# Swap by swap: a nanobody against a TonB C-terminal domain-containing protein

The target is a TonB C-terminal domain-containing protein from Acidipila sp. EB88.

Target sequence: MQLEQSNTAATPAPLLAVEVLSDTQGLDFNPYMKSLTTSLKPTWQDTLAKAAIPLPDFTGTAVGIRFTVKHDGSVDRLRITSPSGSVAFDRAAWNALLQSAPMPPLPAAFTAAGLELQIRFTAAARSAGSR

Starting nanobody, numbered sequentially along the chain: QVQLQESGGGLVQAGDSLRLSCAASGRTFYIYAMGWFRQAPGKEREFVAGINMFGDTTHYADFVKGRFTISRDNVKNTVYLQMNSLKPEDTAVYYCAAELVWEEEYRAEDFDYWGQGTQVTVSS

The predicted pose of the binder on its target:
């Protein structure tokens, strides 16, 4: 599942693309991933804004981060899987992830100890009148 | 994937300072959290200091008590351990280590890449 972003913009907008890496056990994780990205997006917007990276320089920039969510929503086993080349950009994404923990709890029907996710944090064109 | 080489060890007297360096080569350095560990003869390797990939979060073993400082330079791909007020009990081989998969605790079994070690000997 991915966040949708407006295609109208003079300024970059944060985007999140989430991929489930674990065996889903036949469960539909789309509602879970939507809940997770809804809670993560404002934090990502905030850490990206606070990083003070010049706007033209972070358009099209992306970092991939893999991590595990436990049943109580806590996260561990974080790692950068595809660095952007900008320490400040990657730090902003990393901090957004940590600041958003705990994530929504995993569905009770999911029996593994945790769910492994990868999130691609990007900055792209965004709607006029937003950040 | 990442190769680590320590330097800066040697023989010093109690109370002296020493700065260890760890040069990294291979894959992108800043995606790794880094740690220093030490091992005295006949003892298990023990955590000394750790630093996250961005250099903004550090952890120290209790025995450090403010005497050591870990730092990193992501331009030079180097990790440092500044050791002040050295004591004979600090005598050990010091190892630089890297982990890709970050967890809050810095345990030796979580680190995937290790240097060969550099000897620090502190005489009384």
């Amino acid at each position: 599942m991915q966040l949708e972003q407006s295609n109208t913009a003079a300024t970059p907008a944060p985007l999140l693309a989430v991929e489930v890496l674990s065996d889903t056990q036949g469960l539909d994780f789309n509602p879970y991933m939507k809940s997770l990205t809804t809670s993560l997006k404002p934090t990502w917007q905030d850490t990206l804004a606070k990083a003070a990276i010049p706007l033209p320089d972070f358009t099209g920039t992306a970092v991939g981060i893999r991590f595990t969510v436990k049943h109580d929503g806590s996260v561990d086993r974080l790692r950068i899987t595809s660095p952007s080349g900008s320490v400040a950009f990657d730090r902003a994404a990393w901090n957004a992830l940590l600041q958003s923990a705990p994530m929504p709890p995993l569905p009770a029907a999911f029996t593994a100890a945790g769910l492994e996710l990868q999130i691609r944090f990007t900055a792209a064109a965004r709607s006029a009148g937003s950040r | 994937q990442v190769q680590l080489q320590e330097s800066g060890g040697g023989l010093v007297q109690a109370g002296d300072s020493l700065r260890l360096s760890c040069a990294a080569s291979g894959r992108t350095f800043y995606i790794y959290a880094m740690g220093w560990f030490r091992q005295a003869p006949g003892k298990e390797r023990e955590f000394v200091a750790g630093i996250n990939m961005f250099g903004d979060t550090t952890h120290y073993a209790d025995f450090v008590k403010g005497r050591f400082t870990i730092s990193r330079d992501n331009v030079k791909n180097t990790v440092y351990l500044q050791m002040n007020s050295l004591k004979p009990e600090d005598t050990a081989v010091y190892y630089c280590a890297a982990e890709l998969v970050w967890e809050e605790e810095y345990r030796a079994e979580d680190f995937d890449y290790w240097g060969q070690g550099t000897q620090v000997t502190v005489s009384s």

Every structure and every effect on binding described here is a computational prediction, with nothing measured.

## Round 1: Val101Thr/Trp102Met

With Val101Thr/Trp102Met in CDR3, the binder is predicted to hold the target much as before. Thr101 keeps valine's contact with target Arg77 but lets go of Arg79. Met102 gives up tryptophan's packing against target Leu78, yet retains the backbone hydrogen bond to it and still touches target Trp94. The starting design remains the running best.

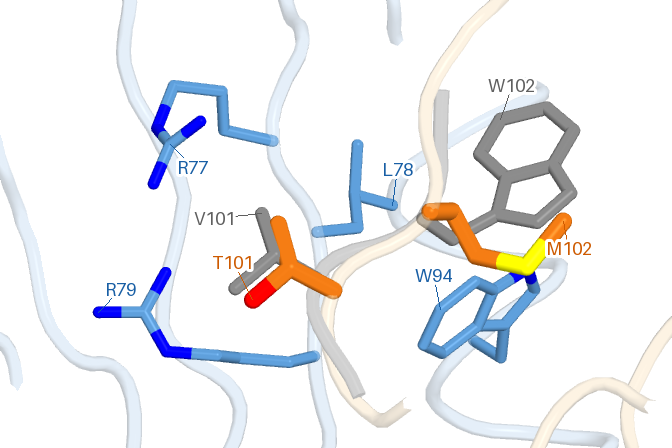
Val101Thr/Trp102Met, with old side chains in gray, new ones in orange, and target Arg77, Leu78, Arg79 and Trp94 in blue. These views use one predicted model apiece and draw its polar contacts as dashes; the text follows the consensus of the predictions, so the two can differ.

## Round 2: Met53Phe

For the Met53Phe variant, computed binding shows a loss relative to the running best. This CDR2 methionine rests against target Trp94, and phenylalanine reaches both Trp94 and Ile80. The added contact does not explain the loss, though the rigid ring may be too bulky for the space. Met53 stays.

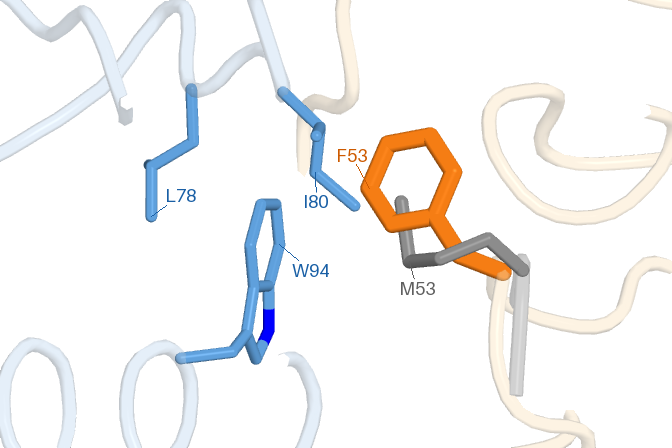
Met53Phe beside target Leu78, Ile80 and Trp94.

## Round 3: Val101Leu/Glu103Asp

If Val101Leu/Glu103Asp is built into CDR3, the target is expected to find the binder a looser partner. Leu101 meets target Arg77 and Arg79 just as valine does. Glu103 lies along target Arg77 and forms a salt bridge with it, whereas the shorter Asp103 makes no lasting contact. Lost reach is a plausible cause, although the swaps are not separated. Binder Thr28 picks up target Pro83, but the pair is dropped.

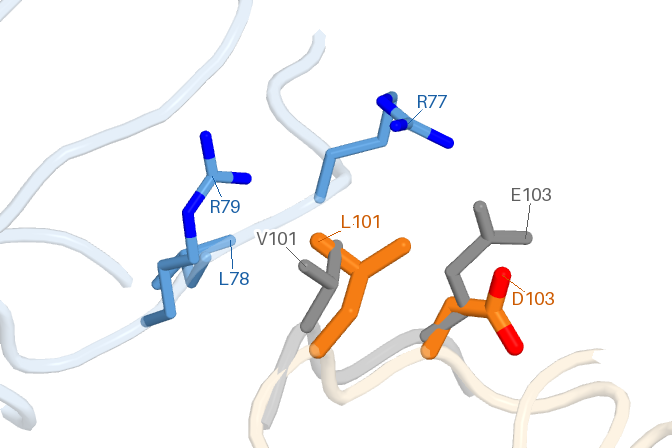
Val101Leu/Glu103Asp with target Arg77, Leu78 and Arg79.

## Round 4: Phe54Tyr/Val101Phe

Phe54Tyr/Val101Phe, spanning CDR2 and CDR3, strongly disfavors predicted binding. In the running best, binder Phe54 nestles among target Ile80, Asp90, Arg91 and Trp94, and its backbone hydrogen bonds to Arg91. The variant cannot be placed reliably on the target, so its contacts are unknown. The added hydroxyl may fit that pocket poorly, or Phe101 may crowd target Arg77 and Arg79. Neither swap is kept.

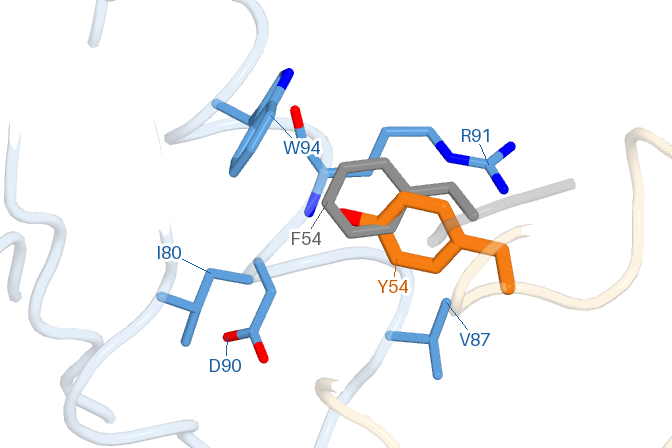
Phe54Tyr among target Ile80, Val87, Asp90, Arg91 and Trp94.

## Round 5: Val101Thr/Trp102Leu

With Val101Thr/Trp102Leu, the modelled binder grips the target about as well as before. Thr101 again touches target Arg77 without Arg79. Leu102 stays against target Trp94 but loses both the packing and the backbone hydrogen bond with Leu78. Together with round 1, this suggests that a smaller hydrophobic side chain can stand in for the binder's tryptophan. The running best is unchanged.

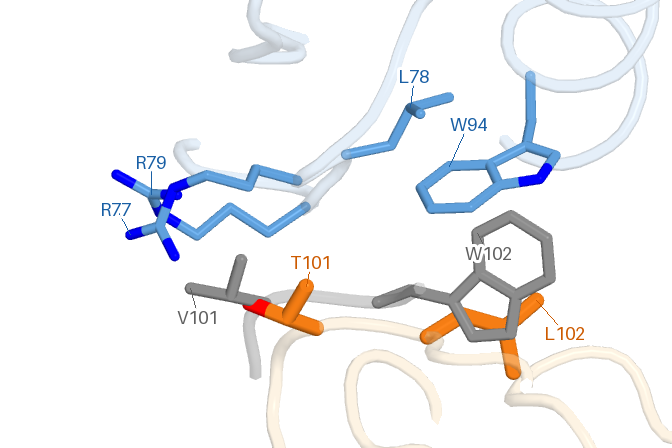
Val101Thr/Trp102Leu near target Arg77, Leu78, Arg79 and Trp94.

## Round 6: Asn52Glu/Glu103Arg

For Asn52Glu/Glu103Arg, the predicted result is a gain in binding over the running best. In CDR2, Asn52 has no stable partner, while Glu52 hydrogen bonds to target Trp94. In CDR3, Arg103 replaces the salt bridge to target Arg77 with a close approach of like charges, which would normally be a cost.

Elsewhere, binder Tyr30 gains target Ile80, binder Phe54 gains target Val87 but loses its backbone bond to Arg91, and binder Asp56 hydrogen bonds to target Asn95. The gain may reflect this wider resettling, and neither swap can take the credit alone. Both are carried forward.

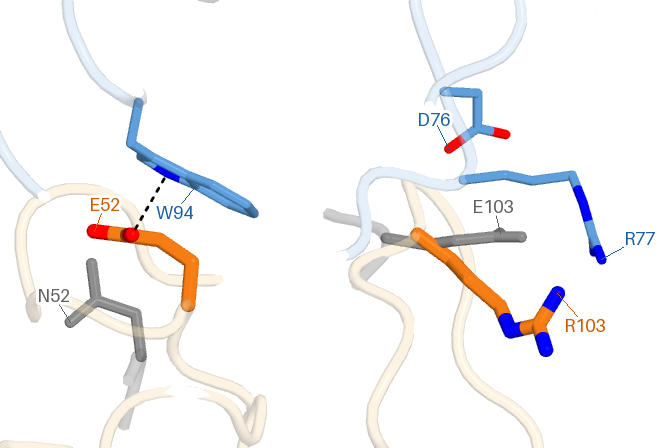
Asn52Glu/Glu103Arg with target Asp76, Arg77 and Trp94.

## Round 7: Phe54Tyr/Val101Ala

If Phe54Tyr/Val101Ala is introduced, the binder is predicted to become a far looser partner. No dependable complex emerges to show what replaces the packing of binder Phe54 in its pocket, or of binder Val101 on target Arg77 and Arg79. Tyr54 now accompanies a large loss with both a bigger and a smaller residue at 101, which casts suspicion on the tyrosine without isolating it. The pair is discarded.

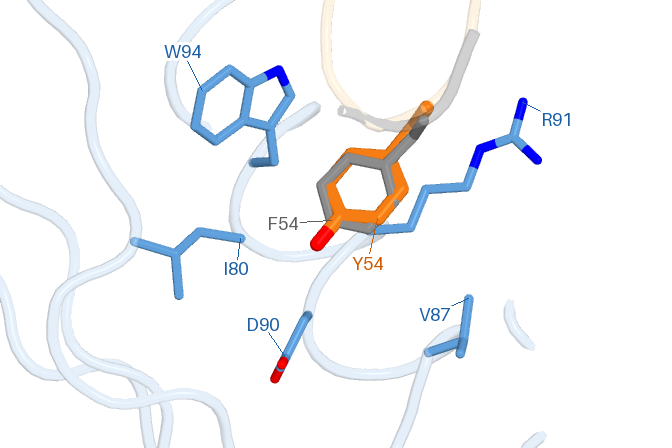
Phe54Tyr shown with target Ile80, Val87, Asp90, Arg91 and Trp94.

## Round 8: Phe54Leu/Glu104Pro

Phe54Leu/Glu104Pro weighs heavily against computed binding. In the running best, Glu104 of CDR3 makes a backbone hydrogen bond to target Asp76 despite their like charges. Proline lacks a backbone NH and could disrupt that bond, while leucine may not fill the space of the binder's Phe54 ring. The variant's position on the target is too uncertain to check either idea, and both swaps are left behind.

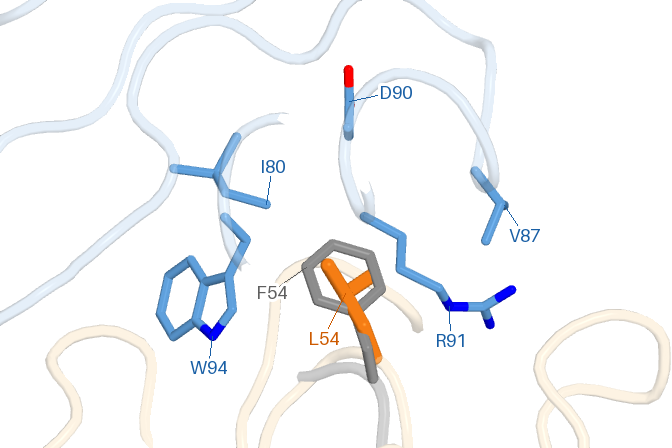
Phe54Leu amid target Ile80, Val87, Asp90, Arg91 and Trp94.

## Round 9: Tyr30Phe

With Tyr30Phe in CDR1, the binder is expected to hold the target less tightly. Tyr30 touches target Ile80, Pro83, Val87 and Asp90, and hydrogen bonds to Asp90. Phe30 keeps only Ile80 and Pro83. Since the two side chains differ by just a hydroxyl, that group probably anchors the ring against the target helix. Tyr30 stays.

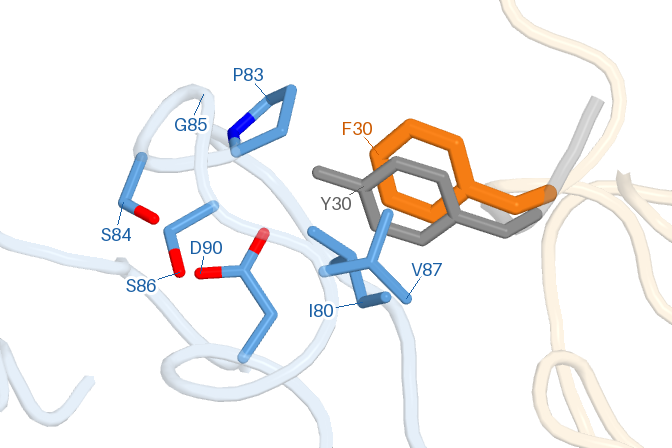
Tyr30Phe beside target Ile80, Pro83, Gly85, Val87 and Asp90.

## Round 10: Phe54Glu

For Phe54Glu, predicted binding falls far below the running best. Binder Phe54 contacts target Ile80, Val87, Asp90, Arg91 and Trp94, whereas the glutamate variant finds no convincing placement. This lone swap shows that the position matters in its own right. A carboxylate is probably costly to bury among hydrophobic groups and beside target Asp90, even with Arg91 nearby. Phe54 is retained.

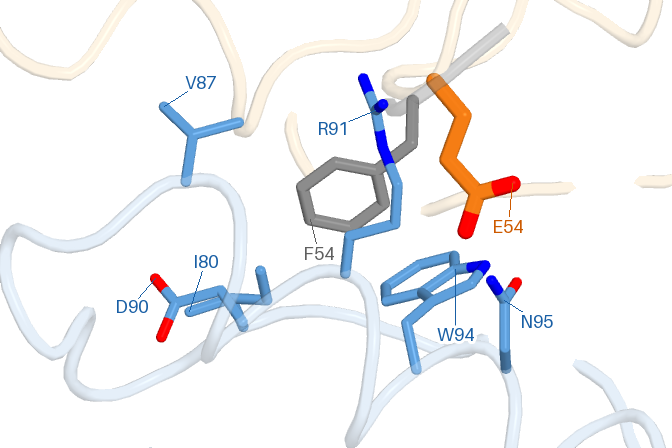
Phe54Glu with target Ile80, Val87, Asp90, Arg91, Trp94 and Asn95.

## Round 11: Arg103Asn

If Arg103Asn is engineered into CDR3, the target is predicted to find the binder a weaker partner. The swap removes the positive charge next to target Arg77, but Asn103 only grazes target Asp76, and binder Tyr30 slips off target Ile80. Length may matter more than charge here, since the short Asp103 also features in a loss while the longer glutamate and arginine both reach Arg77. Arg103 stays.

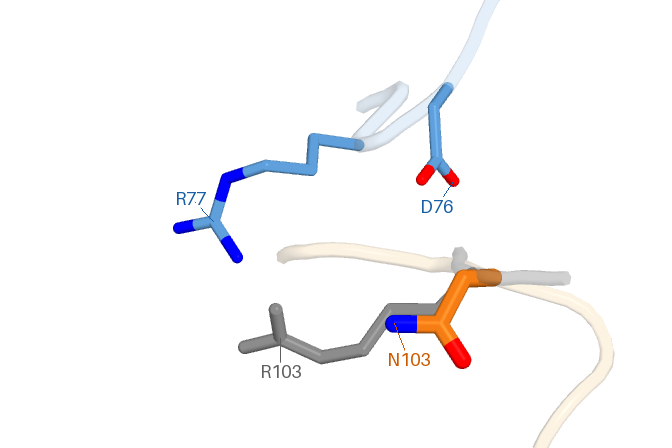
Arg103Asn near target Asp76 and Arg77.

## Round 12: Tyr30Phe/Leu100Tyr

Tyr30Phe/Leu100Tyr disfavors modelled binding. In CDR3, Tyr100 keeps leucine's contact with target Arg79 and adds both packing and a hydrogen bond to target Ile80, the latter through Ile80's backbone. Phe30, however, loses the hydrogen bond to target Asp90 and touches only Pro83. Whatever Tyr100 offers seems insufficient to cover the cost seen in round 9, and neither swap is adopted.

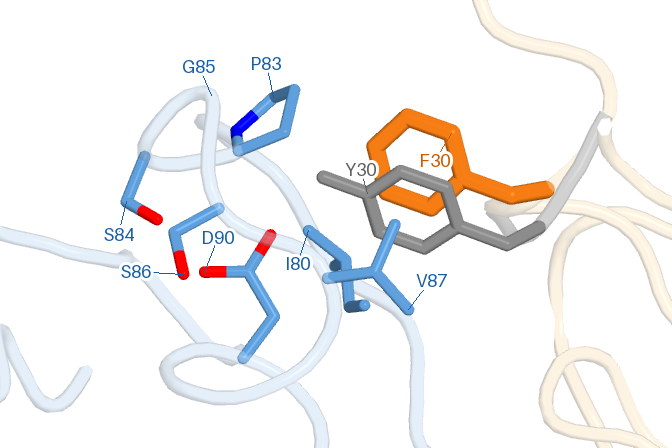
Tyr30Phe with target Ile80, the stretch from Pro83 to Val87, and Asp90.

## Round 13: Phe54Met

With Phe54Met, the binder is predicted to bind far more weakly. Met54 still lies against target Asp90, Arg91 and Trp94 and makes a backbone hydrogen bond to Arg91, but it misses Ile80 and Val87. Binder Tyr30 also loses target Ile80 and Pro83. Hydrophobic character alone appears insufficient: the flat ring may both fill the pocket and help seat CDR1. The swap is rejected.

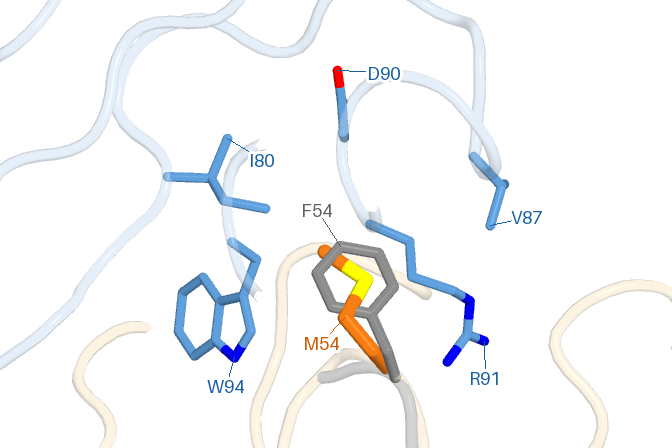
Phe54Met among target Ile80, Val87, Asp90, Arg91 and Trp94.

## Round 14: Met53Pro/Thr57Arg

For Met53Pro/Thr57Arg in CDR2, computed binding shows a gain over the running best. Met53 by now touches target Ile80 and Trp94, and Pro53 keeps only Trp94. Thr57 has no persistent contact, while Arg57 hydrogen bonds to target Asn95 and lies against Leu98. Binder Arg103 also settles against target Arg77, although binder Tyr30 loses target Ile80 and Pro83, and binder Ile31 loses Pro83 too.

Proline may stiffen the loop, and arginine's long stem and polar tip seem suited to this mixed patch of helix. Their contributions cannot be told apart, and both are carried forward.

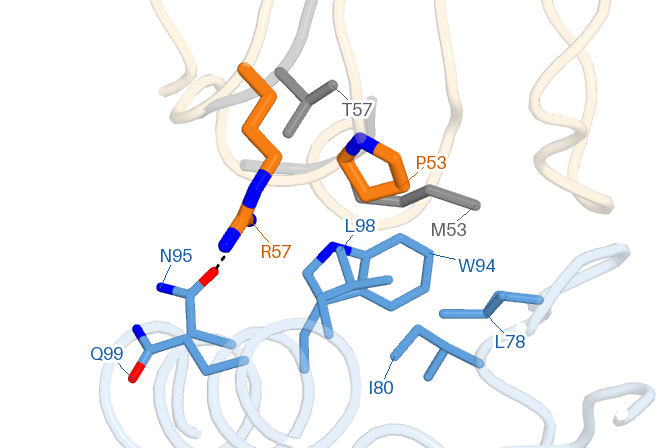
Met53Pro/Thr57Arg beside target Leu78, Ile80, Trp94, Asn95, Leu98 and Gln99.

## Round 15: Phe54Lys/Leu100His

If Phe54Lys/Leu100His is introduced, the expected result is a much looser partner for the target. The swaps replace the ring in the Ile80 and Trp94 pocket of the target and the leucine resting on target Arg79, and no trustworthy bound arrangement remains. A charge in that pocket is the likelier problem, given round 10, but His100 may contribute. Both are dropped.

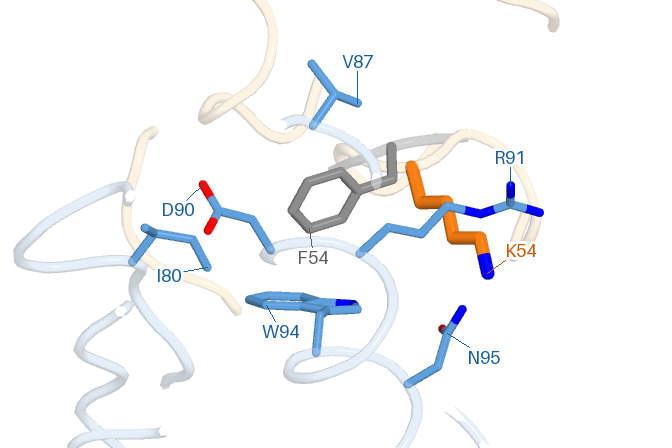
Phe54Lys, laid onto the earlier design's pose, with target Ile80, Val87, Asp90, Arg91, Trp94 and Asn95.

## Round 16: Asp56Gln

Asp56Gln within CDR2 disfavors predicted binding. Asp56 forms a salt bridge with target Arg91 and a hydrogen bond with Asn95, whereas neutral Gln56 merely brushes Asn95. Binder Arg57 loses its own bond to Asn95 and binder Arg103 its packing against target Arg77, though binder Ile31 regains target Pro83. The carboxylate seems to organize a small polar network, and Asp56 stays.

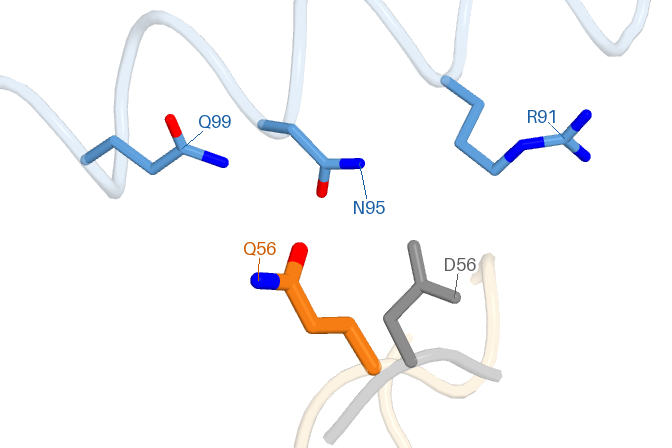
Asp56Gln near target Arg91, Asn95 and Gln99.

## Round 17: Trp102Met

With Trp102Met in CDR3, the binder is predicted to bind the target more tightly. Met102 preserves the backbone hydrogen bonds to target Arg77 and Leu78 and the contact with Trp94. It gives up packing against Leu78, and binder Leu100 leaves target Arg79, so the contacts do not explain the gain. The parity in round 1 comes with Val101Thr and an earlier background, either of which could mask a benefit. Met102 is kept.

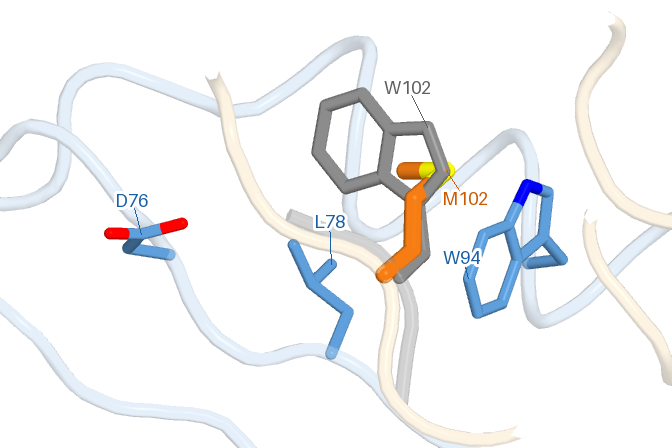
Trp102Met with target Asp76, Leu78 and Trp94.

## The overall best design

The best design carries Asn52Glu/Met53Pro/Thr57Arg/Trp102Met/Glu103Arg. Its predicted binding is far better than that of the starting nanobody, and its interface is modelled with confidence.

Final sequence: QVQLQESGGGLVQAGDSLRLSCAASGRTFYIYAMGWFRQAPGKEREFVAGIEPFGDRTHYADFVKGRFTISRDNVKNTVYLQMNSLKPEDTAVYYCAAELVMREEYRAEDFDYWGQGTQVTVSS

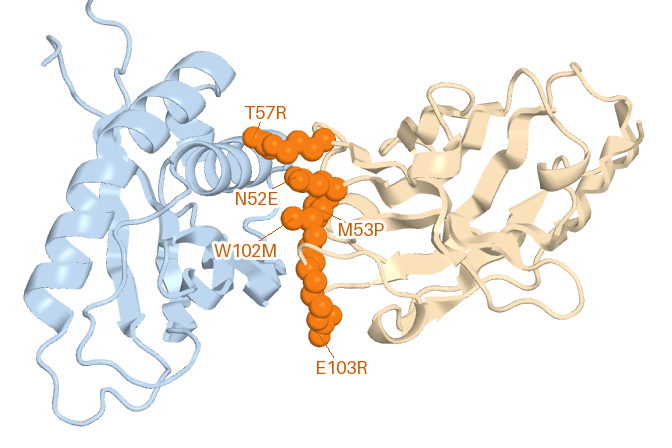
The whole final complex, with the target in pale blue, the binder in pale orange and side chains that differ from the start as orange spheres.

## What this target wants from a binder

Above all, the predictions favor phenylalanine at binder position 54, lodged between target Ile80 and the helix bearing Val87, Asp90, Arg91 and Trp94. Around it they favor polar partners for that helix: binder Tyr30 for target Asp90, and binder Asp56 for target Arg91 and Asn95. Binder Pro53 and Arg57 are favored as a pair, covering target Trp94, Asn95 and Leu98. Binder Glu52 and Arg103 are also supported as a pair, although the Glu52 hydrogen bond is absent from the final interface.

In CDR3, the favored design pairs the backbone of residue 102 with target Arg77 and Leu78 and offers a hydrophobic side chain, preferably methionine in this background, to target Trp94. Binder Val101 rests on target Arg77 and Arg79, position 103 appears to prefer a long side chain, and binder Glu104 forms a salt bridge with target Lys70.

The predictions argue against replacing binder Phe54, removing the hydroxyl at 30, neutralizing 56, putting phenylalanine at 53 or shortening 103. They also caution against judging by contacts alone, since Met53Phe adds packing and fares worse, while Trp102Met sheds some and fares better.